Client: My target is a PIN domain protein from Campylobacter. The site is a mostly helical surface with adjoining strand and loop residues.

The target sequence: MNRVFLDTNSLIDILIDENNSKEYDKIRGSADNIKNSRVVIEEYLEQGYTLVVNTTSITNTTYFLQDRQKIATDIVIDKISMIEEDEDLFLVVLETKQIRQKAREYARENDADYEDALQYFCAKESGCDTIITNDKNFPKLDIRLTRTNKNLENYYPNTIK

My starting nanobody, numbered sequentially rather than by an antibody scheme: DVQLVESGGGLVQPGGSLRLSCAASGDKFSRYTMGWYRQAPGKQRELVATISIFLLTAYADSVKGRFTISRDNAKNTVYLQMNSLRPEDTAVYYCNARRTDTGGIILDYWGQGTLVTVSS

A model of the two together, with the target as the first chain:
Amino acid sequence: MNRVFLDTNSLIDILIDENNSKEYDKIRGSADNIKNSRVVIEEYLEQGYTLVVNTTSITNTTYFLQDRQKIATDIVIDKISMIEEDEDLFLVVLETKQIRQKAREYARENDADYEDALQYFCAKESGCDTIITNDKNFPKLDIRLTRTNKNLENYYPNTIK
Amino acid sequence: DVQLVESGGGLVQPGGSLRLSCAASGDKFSRYTMGWYRQAPGKQRELVATISIFLLTAYADSVKGRFTISRDNAKNTVYLQMNSLRPEDTAVYYCNARRTDTGGIILDYWGQGTLVTVSS
């Protein structure tokens, strides 16, 4: 079973209302970047992938949609219910004690962002072969990084040595 | 399995409007890319419009600006609003539901079609 991890911003991109995305577009560059995220993510679905997210990303996405974008509660709940209740579309990963410990160790050793490290280890422990992220500082280790911003290059791990 | 039933077809004058509906029954409507296709007599079935699970839309060039696809996941229904109808839009219109499962197999379901006739 092929699995691809979505970082928090990639999850927001597939859930945000395009009409209310103006402020978010300034942070991410343009409305075209949101559409390209959806295109890229749907290409993985067409290849039979399951989408993987961690529980912290669901909470952060809910806050962003409800409190920052002022989207009605019923609409936000419908969106996250799709993520949490559709077992064929999404796999939700819990941040276990072991995952959090690995993330803290990585962040300390590399002066790295803790949330990025947390998401990396969630992706690794759930068997993802790819992480979708536009974060330039996301850990570049043994998992492929796919970008949805056309101005950024993918990362391909070294597979032979 | 998914079952699809189209409705809303009929006879309309050039320049008129129709709204097609496709009611889906069965599992997990929200996971399918939904589409409208049409087949005129003596012609091959052609794509009219699609709408993905993340609401990306695509239209055939011949209908852009005149037709609008939409979906309502709460009602398990996809719609095609057809405006500024022309005689060349006359066809049987078919609803389609498509996705790729986690095994890589394409799941593809079709309705029985609804006839749209545009004539004076």

Consultant: The structures and binding effects here are all computed, not measured. Initially, the binder's CDR2 rests Ile53, Phe54 and Leu56 on the target, while its Ser52 hydrogen-bonds to target Glu42. Arg31 in CDR1 pairs with target Asp86 and Asp88, and Thr100 in CDR3 meets target Glu46. Each design is compared with the parent, meaning the best so far.

Client: How does binding fare with the binder substitution p.Ser52Gln?

Consultant: It is predicted to be greatly impaired. Glutamine lies against target Glu42 without serine's hydrogen bond, perhaps because its polar end reaches too far.

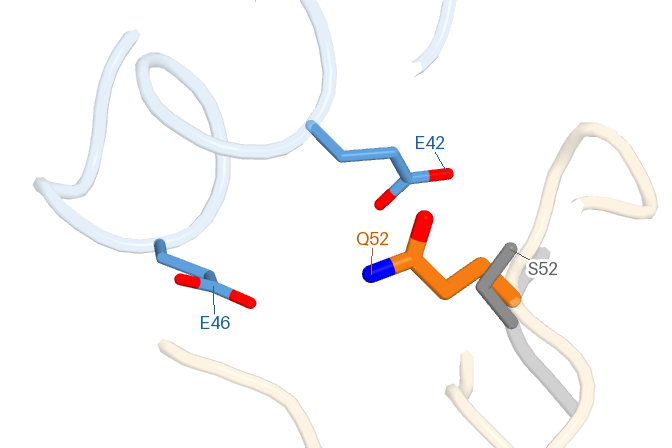
The substitution p.Ser52Gln near target Glu42 and Glu46, with the old side chain gray, the new orange and target residues blue. Dashes in these pictures mark polar contacts in a single prediction; a bond that most other predictions lack is treated as absent in the text.

Client: What is the impact of p.Arg31Val/p.Ser52His?

Consultant: Predicted binding strength decreases sharply. Val31 touches target Leu89 but gives up the salt bridges to Asp86 and Asp88. His52 still hydrogen-bonds to target Glu42. Lost charge, added bulk or both could be responsible.

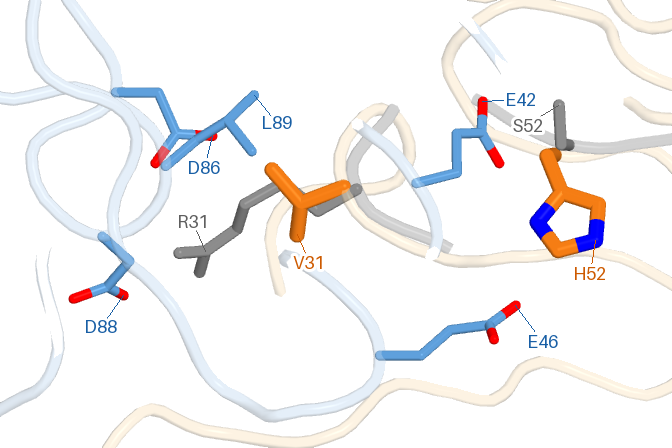
The p.Arg31Val/p.Ser52His pair with target Glu42, Asp86, Asp88 and Leu89.

Client: Is p.Thr100Val/p.Asp101Asn a poorer binder than the parent?

Consultant: No, it is predicted to be better, and becomes the parent. Val100 stays against target Glu46 without threonine's bond to its backbone, and Asn101, like the aspartate, only grazes target Gly48. Binder Arg98 gains a salt bridge to Glu46. Removing negative charge near an acidic surface may help, though neither substitution is isolated.

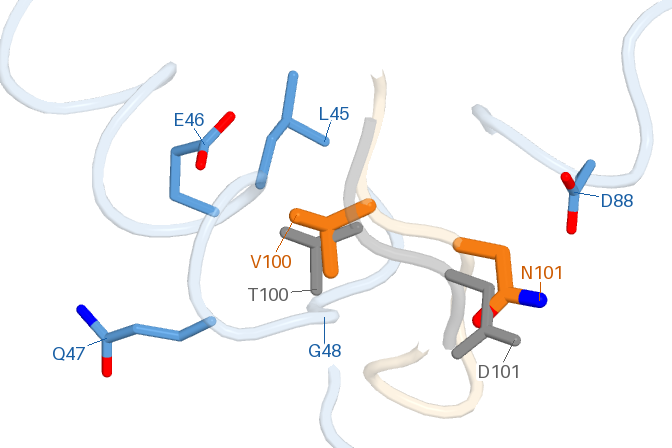
The p.Thr100Val/p.Asp101Asn pair with target Glu46, Gly48 and Asp88.

Client: Briefly: p.Leu56Asp and binding?

Consultant: Impairs it severely in the model. Leucine covers target Lys35, Arg38, Val39 and Glu42. Aspartate instead pairs with target Arg38 and Lys79 in a different pose, apparently a poor exchange for that nonpolar packing.

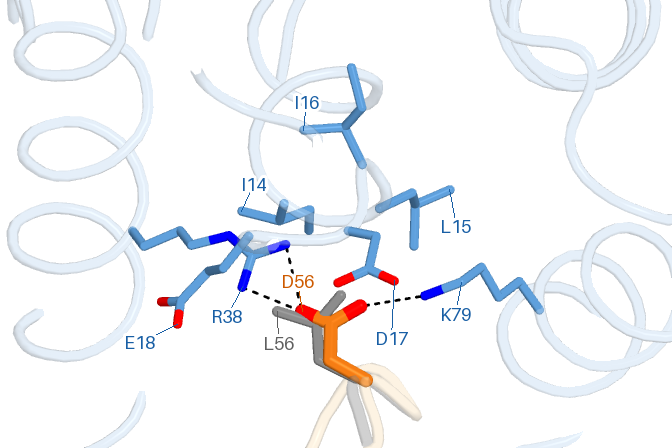
The substitution p.Leu56Asp near target Arg38 and Lys79, with the old binder overlaid on the new pose.

Client: Should I expect p.Val100Arg to leave binding intact, or change it?

Consultant: Expect a change for the worse. Arginine hydrogen-bonds to the backbone of target Glu46, but its packing moves from there to Gly48. Binder Phe54 also loses its backbone bond to target Glu42. A compact residue seems to fit better.

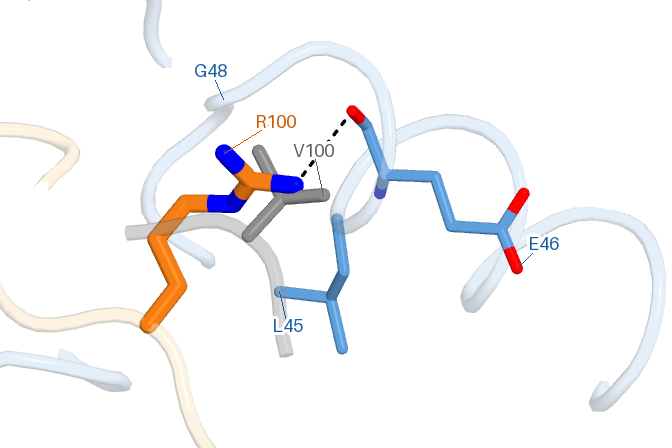
The substitution p.Val100Arg beside target Leu45, Glu46 and Gly48.

Client: Tell me whether p.Ile53Thr binds better or worse than the parent.

Consultant: Worse, by prediction. Threonine keeps isoleucine's contact with target Leu89 and adds Leu45, but its hydroxyl may suit those leucines poorly. Binder Arg31 also trades its salt bridges for bonds to the target backbone.

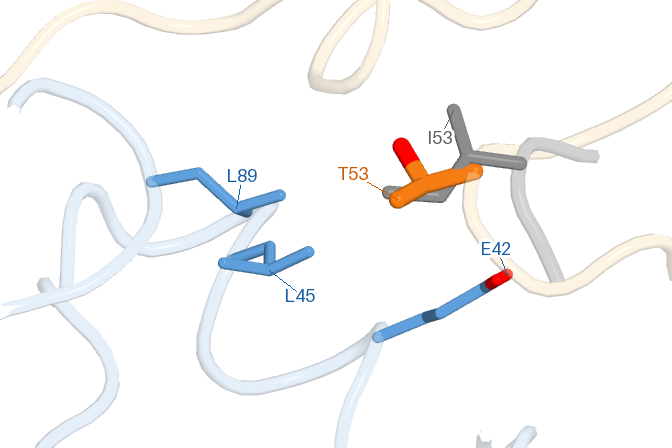
The substitution p.Ile53Thr among target Glu42, Leu45 and Leu89.

Client: Characterise the outcome of p.Arg98Ser.

Consultant: Greatly impaired binding is predicted. The salt bridge to target Glu46 disappears, serine finds no lasting contact, and the pose shifts, breaking binder Ser52's bond to target Glu42. Arg98 probably helps hold the wider interface in register.

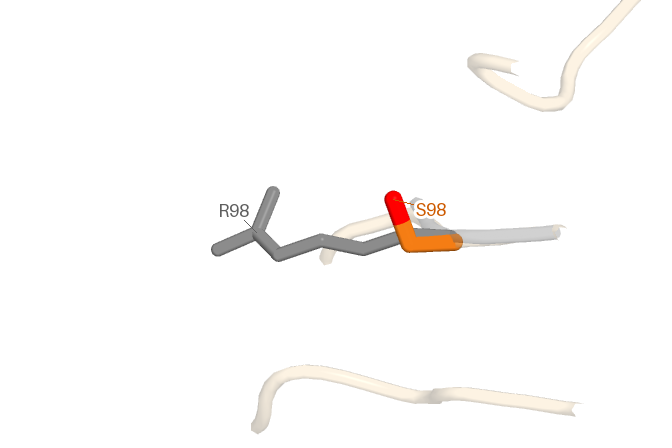
The substitution p.Arg98Ser, with the old binder overlaid on the new pose.

Client: What does p.Ile53Arg do to binding strength?

Consultant: Computed strength decreases. Arginine gains salt bridges to target Glu42 and Glu46 and touches Leu45 instead of Leu89. Together with the threonine result, this suggests a preference for a hydrophobic side chain here.

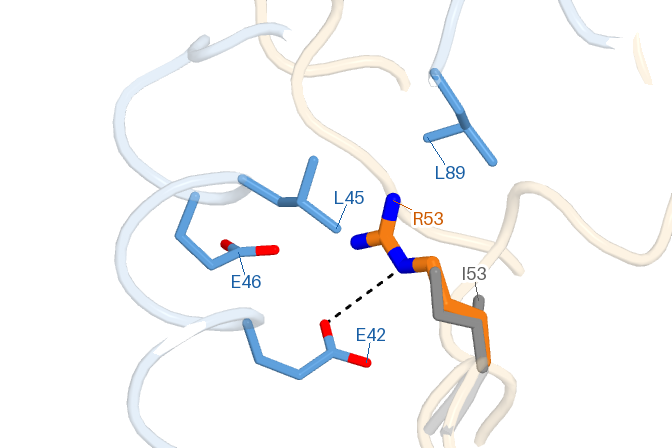
The substitution p.Ile53Arg with target Glu42, Leu45, Glu46 and Leu89.

Client: Does p.Thr102Ser make a poorer binder?

Consultant: No, a better one in the model, so it is carried forward. Threonine only brushes target Met1, Gly48, Thr50 and Asp88. Serine settles against Met1 and hydrogen-bonds to Asp88, although binder Arg31 loses its bridge to that aspartate. Dropping the methyl group may let the hydroxyl approach more closely.

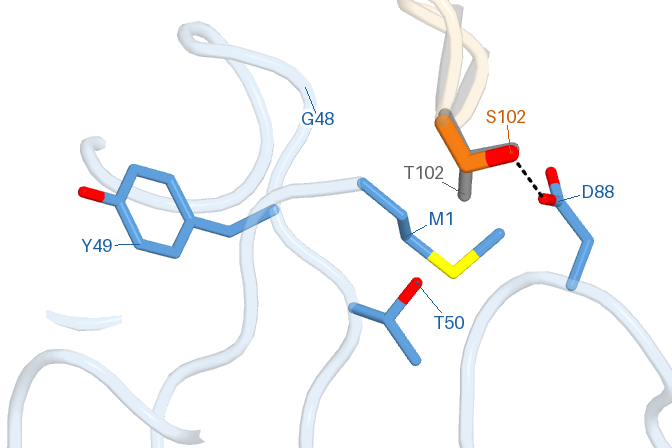
The substitution p.Thr102Ser near target Met1, Gly48, Thr50 and Asp88.

Client: In short, p.Arg99Asn/p.Asn101Asp and binding?

Consultant: The pair is predicted to impair it badly. Binder Arg99's salt bridge to target Asp88 goes, and neither new residue holds a contact. Binder Arg98 and Ser102 lose their polar links too. Making CDR3 more negative plausibly disfavors this acidic patch, but the two effects cannot be separated.

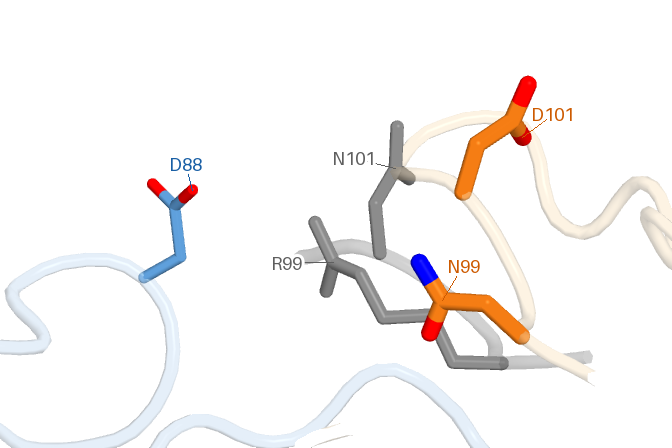
The p.Arg99Asn/p.Asn101Asp pair with target Asp88.

Client: Would p.Ser52Gly leave binding intact?

Consultant: It changes predicted binding much for the worse. Glycine has no hydroxyl to offer target Glu42 and scarcely reaches it, so smallness alone seems insufficient.

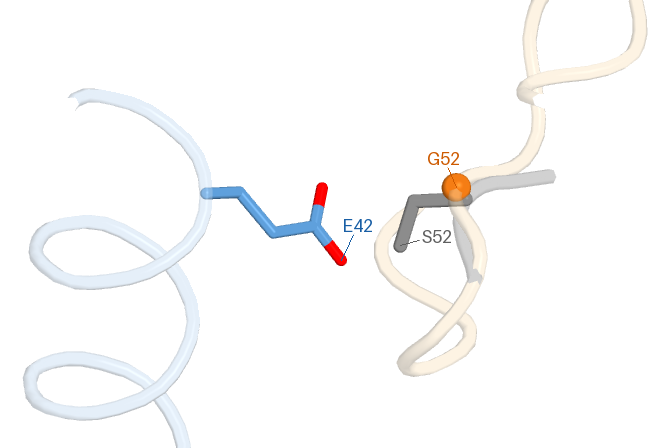
The substitution p.Ser52Gly beside target Glu42.

Client: Is binding better or worse with p.Ser52Asp?

Consultant: Far worse, as modelled. A negative charge replaces the hydrogen-bond donor beside target Glu42, and likely repels it. The pose shifts, and binder Phe54 loses its hold on target Arg38.

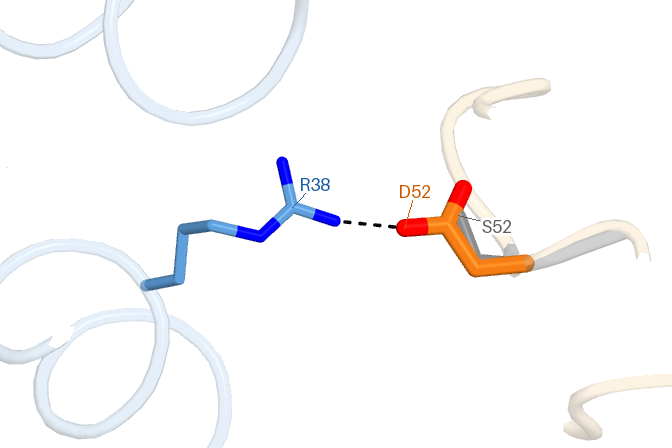
The substitution p.Ser52Asp with target Arg38, the old binder overlaid on the new pose.

Client: How would you characterise p.Gly104Pro?

Consultant: Impaired binding is predicted. Glycine only skims target Gly48, and proline makes no stable contact. However, binder Arg98 and Val100 lose target Glu46, and Ser102 loses its bond to target Asp88. Proline's restricted backbone may reshape CDR3.

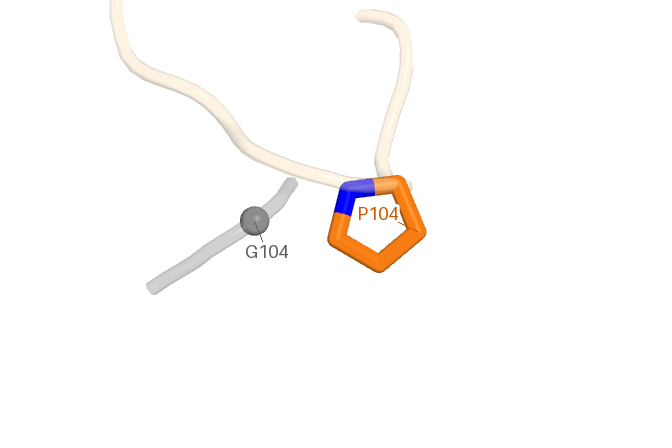
The substitution p.Gly104Pro, with the old binder overlaid on the new pose.

Client: Identify the impact of p.Arg31Leu.

Consultant: Predicted binding strength is essentially unaffected, and the parent stays. Leucine replaces the salt bridge to target Asp86 with packing against Met82, Asp86 and Leu89. Binder Lys28 takes over the bridge, which may help compensate.

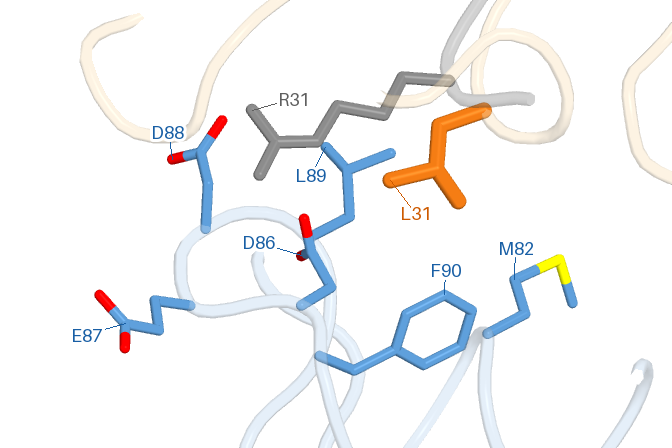
The substitution p.Arg31Leu near target Met82, Asp86 and Leu89.

Client: Is the p.Ser30Tyr design poorer than the parent?

Consultant: No, it is predicted to bind better, and becomes the parent. In CDR1, serine hardly reaches target Met82. Tyrosine spreads across Met82, Asp86 and Leu89 and hydrogen-bonds to Asp86. A ring tipped with a hydroxyl appears well matched to this partly greasy, partly acidic patch.

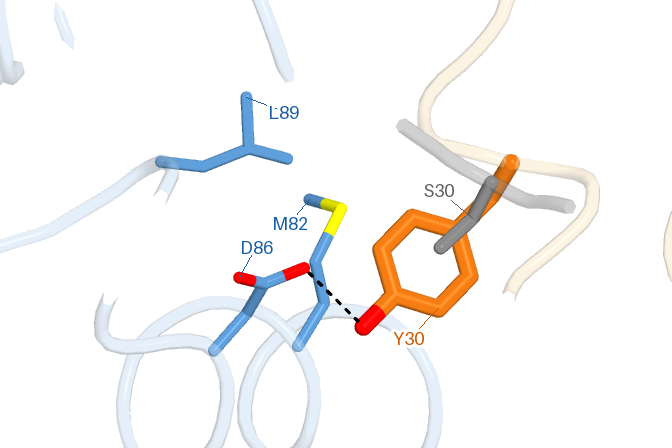
The substitution p.Ser30Tyr with target Met82, Asp86 and Leu89.

Client: Briefly, what about p.Ser52Tyr?

Consultant: It strongly impairs modelled binding. The ring touches target Glu42 without serine's hydrogen bond, while binder Phe54 and Leu56 lose their packing against that glutamate, suggesting crowding.

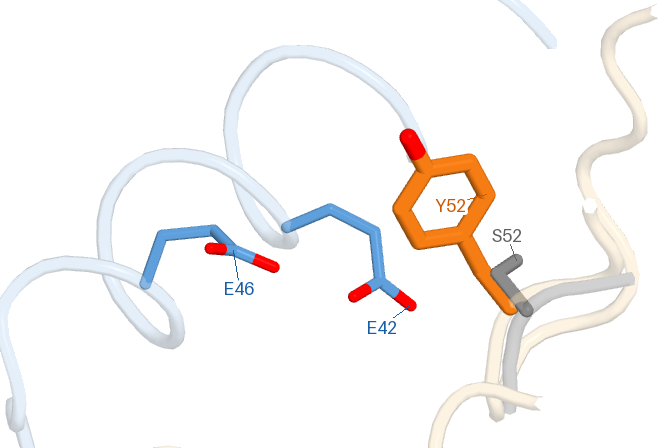
The substitution p.Ser52Tyr near target Glu42 and Glu46.

Client: Should I expect p.Tyr30Arg to change binding?

Consultant: Yes, expect it to worsen. Arginine keeps target Met82 and bonds to the backbone of Asp78, but gives up tyrosine's contacts with Asp86 and Leu89. Covering the patch seems more useful here than positive charge.

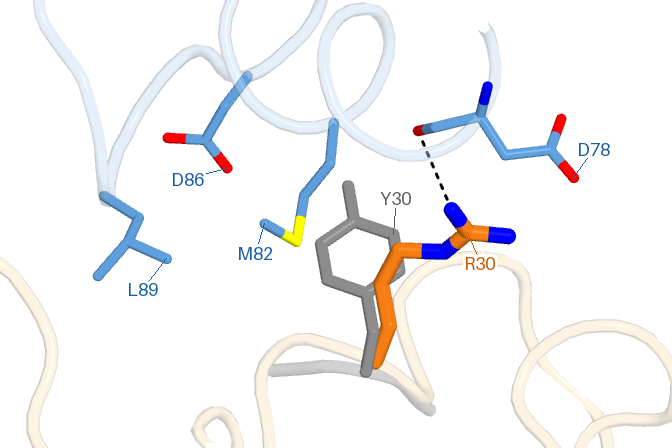
The substitution p.Tyr30Arg among target Asp78, Met82, Asp86 and Leu89.

Client: Which design is best overall?

Consultant: The one carrying p.Ser30Tyr/p.Thr100Val/p.Asp101Asn/p.Thr102Ser. It is predicted to bind far better than the start, with a confidently modelled interface.

Its sequence: DVQLVESGGGLVQPGGSLRLSCAASGDKFYRYTMGWYRQAPGKQRELVATISIFLLTAYADSVKGRFTISRDNAKNTVYLQMNSLRPEDTAVYYCNARRVNSGGIILDYWGQGTLVTVSS

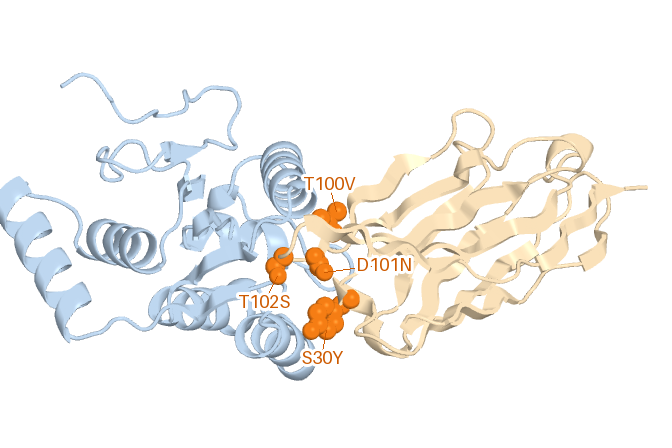
The final complex, with the target pale blue, the binder pale orange and side chains that differ from the start as orange spheres.

Client: What does this target want from a binder?

Consultant: In CDR2, the predictions favor a small hydrogen-bond donor, Ser52, facing target Glu42, with hydrophobic Ile53, Phe54 and Leu56 along the target helix from Lys35 to Leu45. Phe54 also makes backbone bonds to target Arg38 and Glu42, though no substitution tests it.

In CDR1, they favor an aromatic Tyr30 over target Met82, Asp86 and Leu89. Position 31 accepts arginine or leucine, at least alongside Ser30.

In CDR3, they favor positive Arg98 and Arg99 opposite target Glu46 and Asp88, a compact Val100 with a neutral Asn101, and Ser102's small hydroxyl for target Asp88.

They argue against enlarging, charging or removing the side chain at binder position 52, polar replacements at 53, aspartate at 56, proline at 104 and a more negative CDR3. New salt bridges do not reliably repay the packing they displace.